# Reading nanobody substitutions against a bacterial sorting domain

The target is a secretion system C-terminal sorting domain-containing protein from Flavipsychrobacter stenotrophus, possibly just one domain of it.

Target sequence: MNDVTIIPNPAHNIISVQVTNSNTNGTVELINTIGQLVGKQAISSGTTSMDISALPTGLYIAVVHVNGAMVVKKVQKL

Starting nanobody: QVQLVESGGGSVQAGGSLRLSCAASGYTYSIVGMAWFRQAPGKGDERVAVIFLFVDVTNYADSVKGRFTISQDNAKNTVYLQMNSLKPEDTALYYCASRVLRAYEEEPYNWGQGTQVTVSS

Modelled complex:
Amino acid sequence: MNDVTIIPNPAHNIISVQVTNSNTNGTVELINTIGQLVGKQAISSGTTSMDISALPTGLYIAVVHVNGAMVVKKVQKL
Amino acid sequence: QVQLVESGGGSVQAGGSLRLSCAASGYTYSIVGMAWFRQAPGKGDERVAVIFLFVDVTNYADSVKGRFTISQDNAKNTVYLQMNSLKPEDTALYYCASRVLRAYEEEPYNWGQGTQVTVSS
Repeated sequence: MNDVTIIPNPAHNIISVQVTNSNTNGTVELINTIGQLVGKQAISSGTTSMDISALPTGLYIAVVHVNGAMVVKKVQKL
Repeated sequence: QVQLVESGGGSVQAGGSLRLSCAASGYTYSIVGMAWFRQAPGKGDERVAVIFLFVDVTNYADSVKGRFTISQDNAKNTVYLQMNSLKPEDTALYYCASRVLRAYEEEPYNWGQGTQVTVSS
């Protein structure tokens, strides 16, 4: 339904959250594999950058709430 | 406004198996993960297993790894904990939590009453 892309993946320091619906506002939340919230940022249509340089290397789950919907992506931090 | 109901507890001899269920109802569309916790008498809570819905990512406490499996029923907002090769030290009140913990500072927002598991030697 909503096209949400998170790049690069894997990522070192910065991820870009891309949403193609021009009328959409929302949030992205990053969660580690034990369920702790480790990052949160507002997003708008187009591209939003999120700095992950402080996060340890590992797998993270990105939860994107946009336009009343939830999109979940895996993010590999290097 | 999420309500969680655990079931499937009971008494079993060491080496046995039990399957716990956690059914979520109410405002469930905001749930991104579910976790099982346990509390033995006189001890703090231990996070036993976590599952992240939609991406099939799981995590287990070392004490249960290889013996317990967390899984989900996509159609019904139900999460299961299959517990095999049970030991007396697994005796505890088991409860589920719907909102995964935020970094370091937050307790689970919603949990059920729990279901007792008792493992006799």

The site spans target strands bearing Glu29, Ile31, Lys40, Leu59, Ile61, Val63, His65 and Met70 to Lys74, plus the loop from Thr33 to Gln36. Numbering runs sequentially along each chain, without an antibody scheme.

Every structure and outcome here is computed, and nothing has been measured. Each mutant carries nanobody substitutions and is compared with the incumbent, the best design so far, which stays unless replaced.

## 1. V32L + V50T + V57I

Val32 rests on target Val63 and Met70, Val57 meets target Leu59 and Lys74, and Val50 grazes target Thr33 and Ile34. How does replacing these valines fare?

Prediction: The mutant ranks worse, with no reliable pose. Larger side chains at 32 and 57 may crowd the site, but the substitutions cannot be separated.

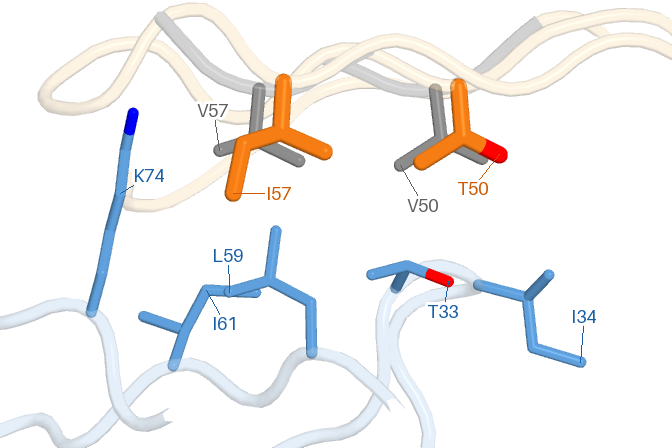
V57I and V50T near target Thr33, Ile34, Leu59 and Lys74, with old side chains gray, new ones orange and target residues blue. Dashes in these pictures mark polar contacts in a single prediction; the text goes by what most predictions agree on, which may be fewer bonds.

## 2. F54K + R102S + E107R

Phe54 lies against target Met70 and Val72, Arg102 sits near target Lys40, and Glu107 has no steady partner. What does rearranging charge do?

Prediction: Computed binding goes up, making this the incumbent. Lys54 keeps the phenylalanine's partners, Ser102 brushes target His65, and Arg107 stays free. Relieving repulsion from target Lys40 plausibly contributes, though it is not tested alone.

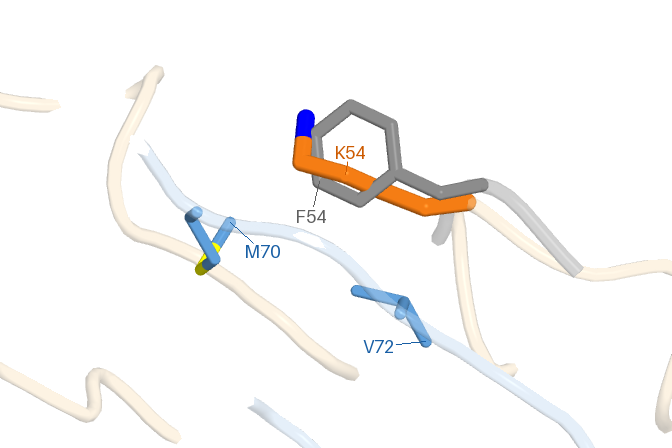
F54K beside target Met70 and Val72.

## 3. N59D + R99S + A103D

Asn59 touches target Thr33, Arg99 hydrogen-bonds to the target's Gly35 backbone, and Ala103 skims target His65. What follows from a more acidic binder?

Prediction: It ranks far worse and finds no dependable pose. Serine is probably too short to replace the arginine's bond, and either aspartate may add a cost.

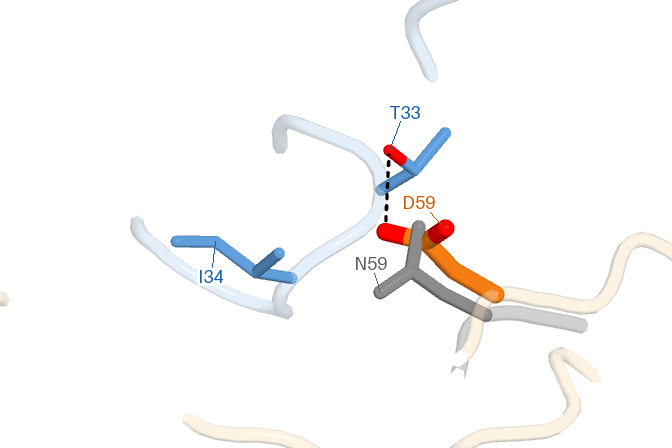
N59D beside target Thr33 and Ile34.

## 4. F52D + R99N

Phe52 covers target Ile31, Thr33, Gly35 and Ile61, while Arg99 bonds to target Gly35. How do shorter polar residues compare?

Prediction: Computed binding falls sharply, leaving the pose uncertain. Aspartate would be costly to bury on this hydrophobic patch, and Arg99 is again missing.

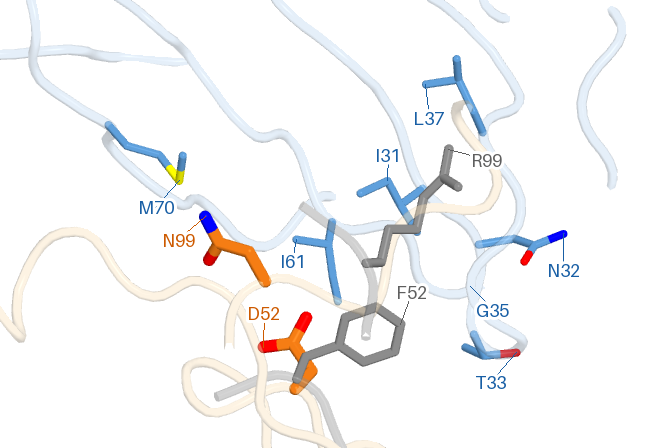
F52D and R99N near target Ile31, Thr33, Gly35 and Ile61.

## 5. Y29S + E105A

Tyr29 only grazes target Met70, and Glu105 has no lasting contact. Does trimming them matter?

Prediction: The ranking holds about level. Ser29 still grazes target Met70 and Ala105 stays free, suggesting both are peripheral despite small contact shifts elsewhere.

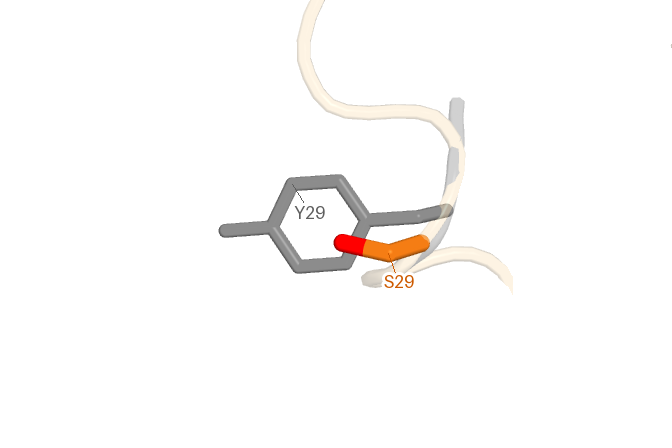
Y29S, with no target residue near enough to draw.

## 6. S30G + L101M + Y109E

Ser30 brushes target Met70. Leu101 lies on target Glu29, Ile31 and Val63, its backbone bonded to target His65, and Tyr109 hydrogen-bonds to the target's Gly35 backbone. What changes?

Prediction: Computed binding is essentially unchanged. Met101, also hydrophobic, keeps leucine's contacts. Glu109 loses the tyrosine's bond, perhaps offset by a new one from binder Tyr29 to the target's Met70 backbone.

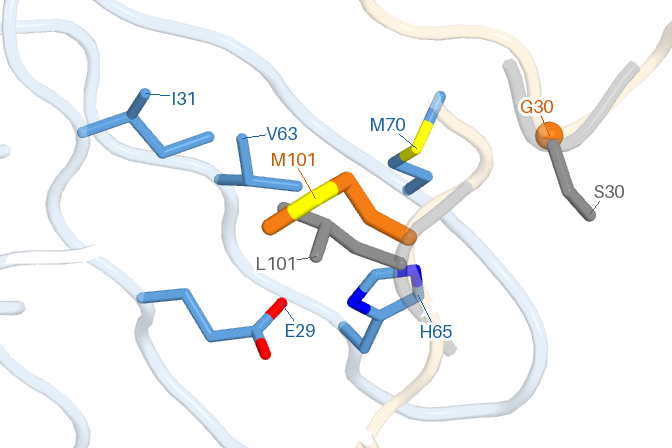
L101M and S30G near target Glu29, Ile31, Val63, His65 and Met70.

## 7. L101F + A103P

Leu101 contacts target Glu29, Ile31, Val63 and His65, the last also grazed by Ala103. What do rings bring to this part of CDR3?

Prediction: The mutant ranks about the same. Phe101 lies against target Glu29 and His65 but gives up leucine's other contacts, while Pro103's backbone bonds to target Lys40. Gains and losses may cancel.

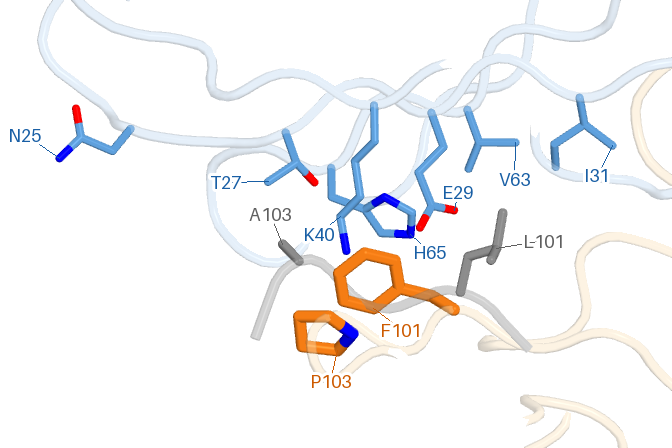
L101F and A103P near target Glu29, Ile31, Lys40 and His65.

## 8. V55S + V57A

Val55 meets target Val72 and Lys74, and Val57 meets target Leu59, Ile61 and Lys74. What happens with smaller side chains?

Prediction: Computed binding drops steeply, and no convincing pose emerges. The valines probably provide needed cover for these nonpolar surfaces, including the lysine's carbon stem.

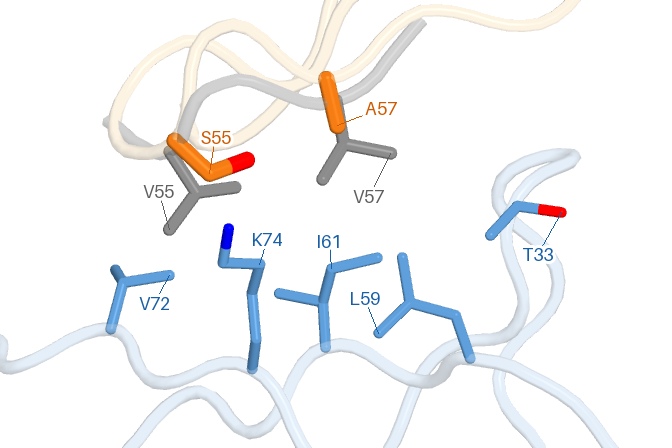
V57A and V55S, laid onto the earlier design's pose, near target Leu59, Ile61, Val72 and Lys74.

## 9. G33L + L101F

Gly33 has no steady partner, while Leu101 rests on target Glu29, Ile31 and Val63 and bonds to target His65. What does added bulk do?

Prediction: This mutant ranks far better and becomes the incumbent. Leu33 reaches target Gly35. Phe101 trades target Val63 for Leu37 and keeps the backbone bond. Since L101F brought no gain alongside A103P, Leu33 or the pairing may be responsible, perhaps by filling space beside the target loop.

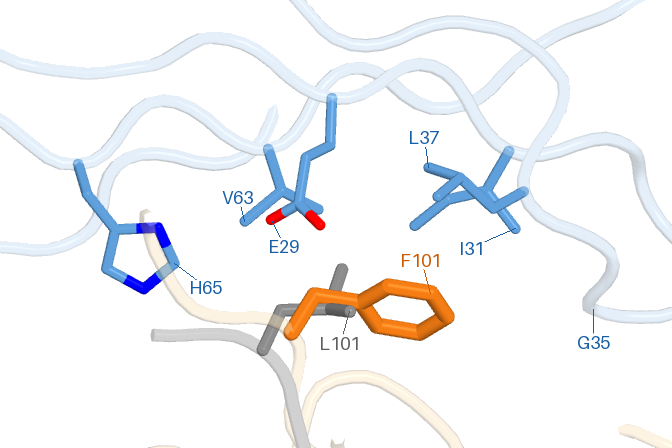
L101F among target Glu29, Ile31, Leu37, Val63 and His65.

## 10. F52W + V57F + N59V

Phe52 sits on target Ile31, Thr33 and Ile61, Val57 on target Leu59, Ile61 and Lys74, and Asn59 hydrogen-bonds to target Thr33. How does a bulkier, greasier CDR2 rank?

Prediction: Far worse. Trp52 adds a bond to the target's Thr33 backbone, but Phe57 leaves target Ile61 and Lys74, and Val59 cannot keep asparagine's bond. Binder Arg47 and Val50 also lose contacts with target Ile34, suggesting the larger rings disturb the fit.

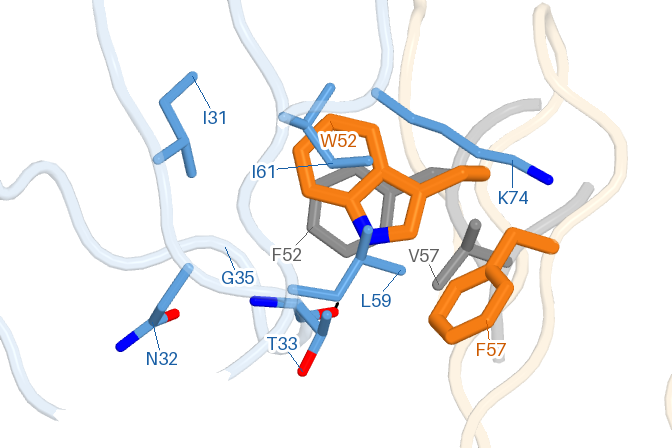
F52W and V57F near target Ile31, Thr33, Leu59, Ile61 and Lys74.

## 11. Y29S + S30G

Tyr29 now hydrogen-bonds to the backbone of target Met70, which Ser30 brushes. What does shortening both do?

Prediction: Computed binding hardly moves. Both replacements merely graze target Met70, so the tyrosine's bond appears dispensable.

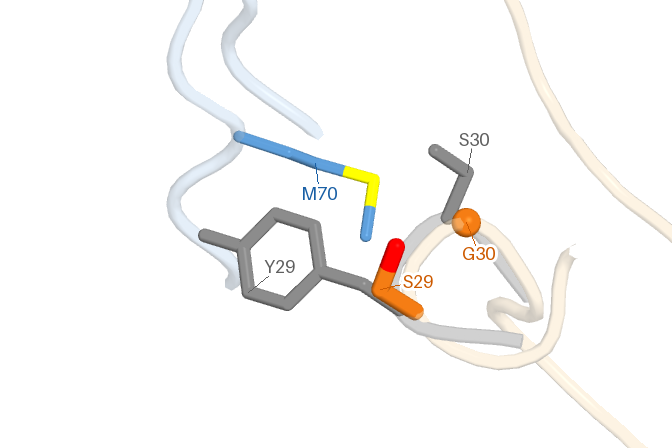
Y29S and S30G beside target Met70.

## 12. S30G + E106N

Ser30 skims target Met70, and Glu106 lacks a steady partner. Does removing a hydroxyl and a charge register?

Prediction: The ranking is much the same. Gly30 still skims target Met70, and Asn106 approaches target Glu29, Leu37 and Lys40, probably too lightly to matter.

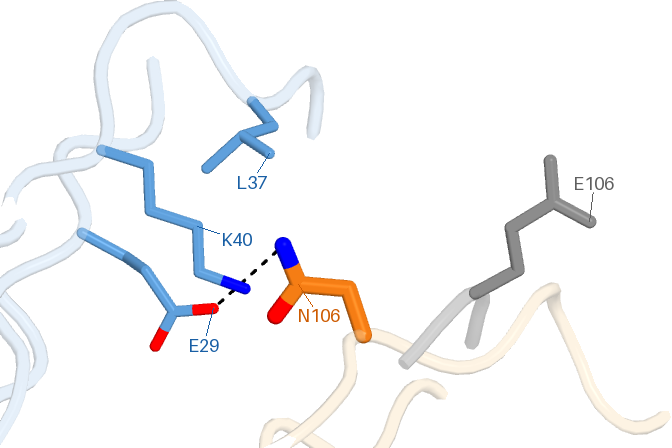
E106N near target Glu29, Leu37 and Lys40, with the old binder laid onto the new pose.

## 13. Y29S + Y104L

Tyr29 bonds to target Met70, while Tyr104 grazes target Lys40. What is the effect of replacing both rings?

Prediction: Computed binding stays about level. Ser29 loses the bond and Leu104 has no steady contact, so neither tyrosine seems central.

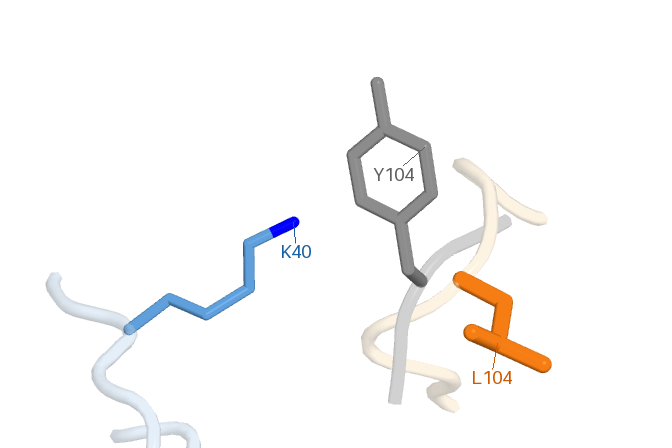
Y104L near target Lys40.

## 14. N59Y + S102Q

Asn59 touches and hydrogen-bonds to target Thr33, and Ser102 brushes target Glu29, Lys40 and His65. How do larger polar residues fare?

Prediction: The mutant ranks worse. Tyr59 shifts onto target Ile34, while Gln102 remains only lightly engaged. Losing the bond to target Thr33 is a plausible cause.

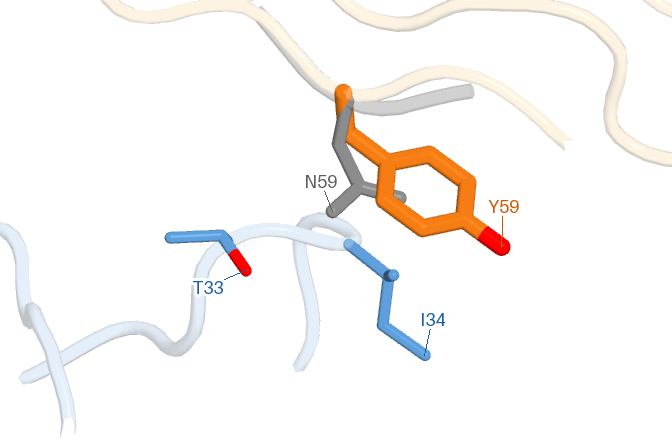
N59Y beside target Thr33 and Ile34.

## 15. F101Y + A103P

Phe101 lies on target Glu29, Ile31 and Leu37, its backbone bonded to target His65. Ala103's backbone bonds to target Lys40. What do a hydroxyl and a stiffer loop bring?

Prediction: Computed binding goes up, giving a new incumbent. Both backbone bonds survive. Tyr101 packs only on target Ile31 but adds a hydrogen bond to the target's Gly35 backbone, and Pro103 settles against target Thr27 and His65. Together these seem to outweigh the losses, which include binder Leu33's packing on target Gly35.

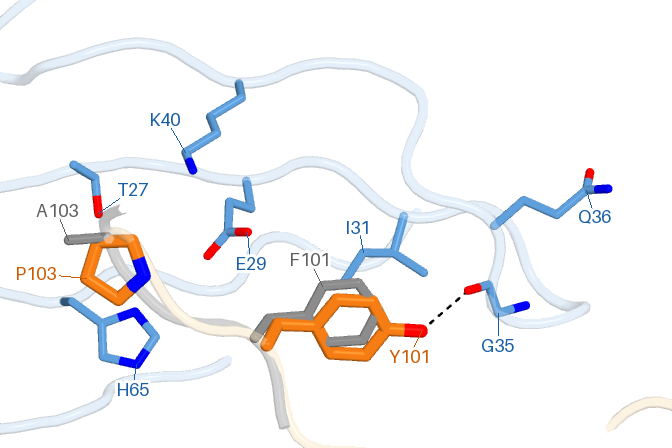
F101Y and A103P near target Thr27, Ile31, Gly35, Lys40 and His65.

## 16. V55R + Y104L

Val55 rests against target Val72, Lys73 and Lys74, and Tyr104 brushes target Lys40. How does this pair compare?

Prediction: It ranks far worse. Arg55 bonds to the target's Val72 backbone but brings positive charge near target Lys73, and binder Arg99 and Tyr101 lose their hydrogen bonds to the target. Leu104 is again free and was tolerated earlier, making the arginine the likelier cause.

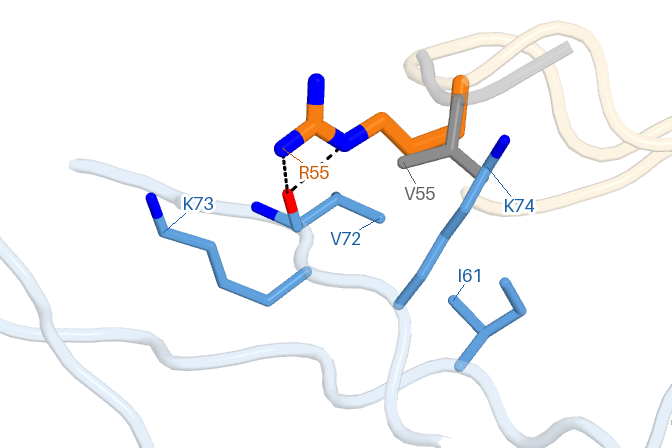
V55R beside target Val72, Lys73 and Lys74.

## 17. L33K + F52Y + V57I

Leu33 now just grazes target Gly35, Phe52 covers target Ile31, Thr33 and Ile61, and Val57 meets target Leu59 and Lys74. What do an added charge, hydroxyl and methyl group do?

Prediction: Computed binding goes down sharply, with no trustworthy pose. Buried polar groups or crowding could be responsible. Ile57 also appeared in the first mutant, but never alone.

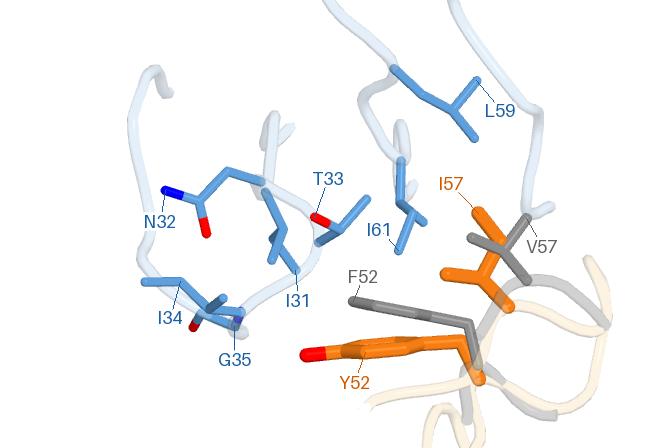
F52Y and V57I near target Ile31, Thr33, Leu59 and Ile61.

## 18. V57S + S102K

Val57 contacts target Leu59 and Lys74, while Ser102 skims target Glu29 and Lys40. What comes of serine and lysine here?

Prediction: The mutant ranks far worse. Ser57 only brushes target Leu59 and Ile61, and Lys102 forms no salt bridge with target Glu29. Lost hydrophobic packing is a likely cost, possibly compounded by restoring positive charge at 102.

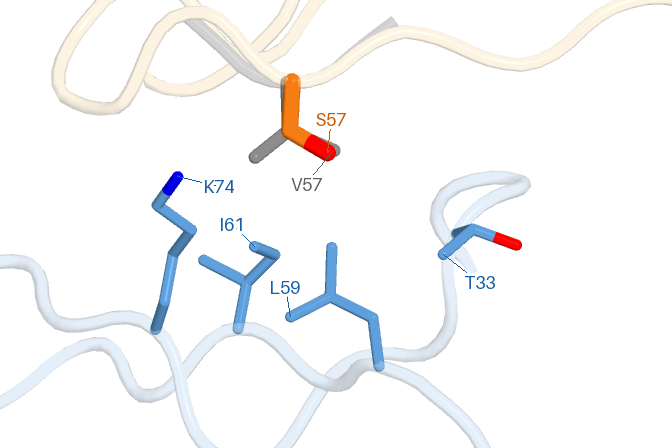
V57S near target Leu59, Ile61 and Lys74.

## 19. V50M + F52I + Y101E

Val50 grazes target Thr33, and Phe52 sits on target Ile31, Thr33 and Ile61. Tyr101 touches target Ile31 and bonds to target Gly35 and His65. How does this combination fare?

Prediction: Computed binding falls a long way. Met50 reaches target Ile34, but Ile52 loses target Thr33. Glu101 forfeits both hydrogen bonds and sits near target Glu29, where like charges probably repel.

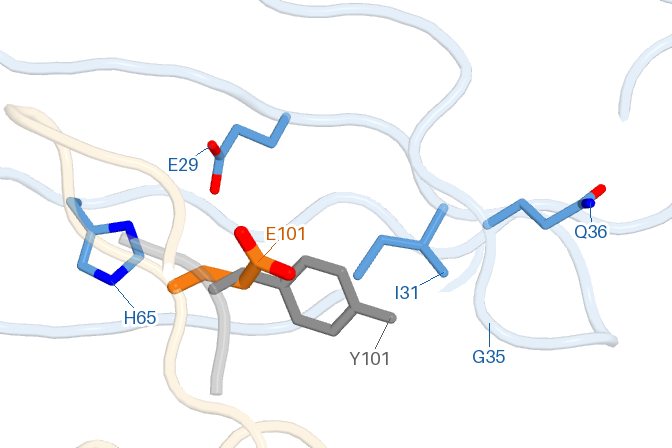
Y101E near target Glu29, Ile31, Gly35 and His65.

## What the predictions favor

The best design is mutant 15, carrying G33L + F54K + L101Y + R102S + A103P + E107R. It ranks far better than the start, and its interface is predicted with confidence.

Final sequence: QVQLVESGGGSVQAGGSLRLSCAASGYTYSIVLMAWFRQAPGKGDERVAVIFLKVDVTNYADSVKGRFTISQDNAKNTVYLQMNSLKPEDTALYYCASRVYSPYEERPYNWGQGTQVTVSS

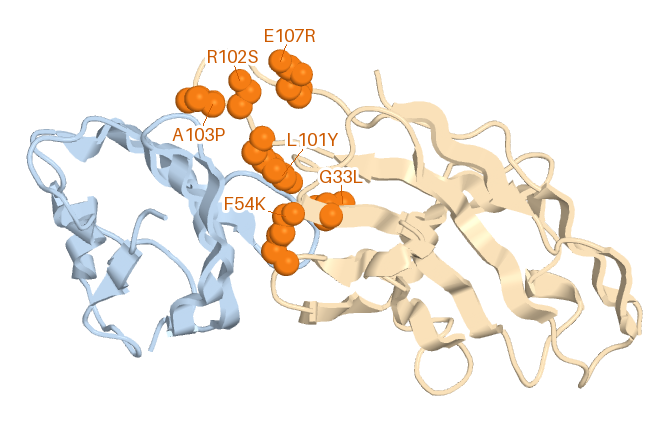
The final complex, with the target pale blue, the binder pale orange and side chains that differ from the start as orange spheres.

Substitutions always came in groups, so preferences at single positions are inferences. The predictions favor a closely fitted hydrophobic core: binder Phe52 over target Ile31 and Ile61, Val32 on target Val63 and Met70, and Val55 and Val57 against target Leu59 and Val72 to Lys74. Every mutant altering these positions ranks worse, even with conservative replacements.

Around the target loop, they favor binder Leu33, Asn59 bonding to target Thr33, and Arg99 and Tyr101 bonding to the target's Gly35 backbone. Small, neutral Ser102 and rigid Pro103 suit the region near target Lys40 and His65. Binder position 54 accepts lysine, and 29, 30 and 104 to 106 appear tolerant.

The features to avoid are resized or polar core residues, positive charge facing target Lys40 or Lys73, and negative charge facing target Glu29.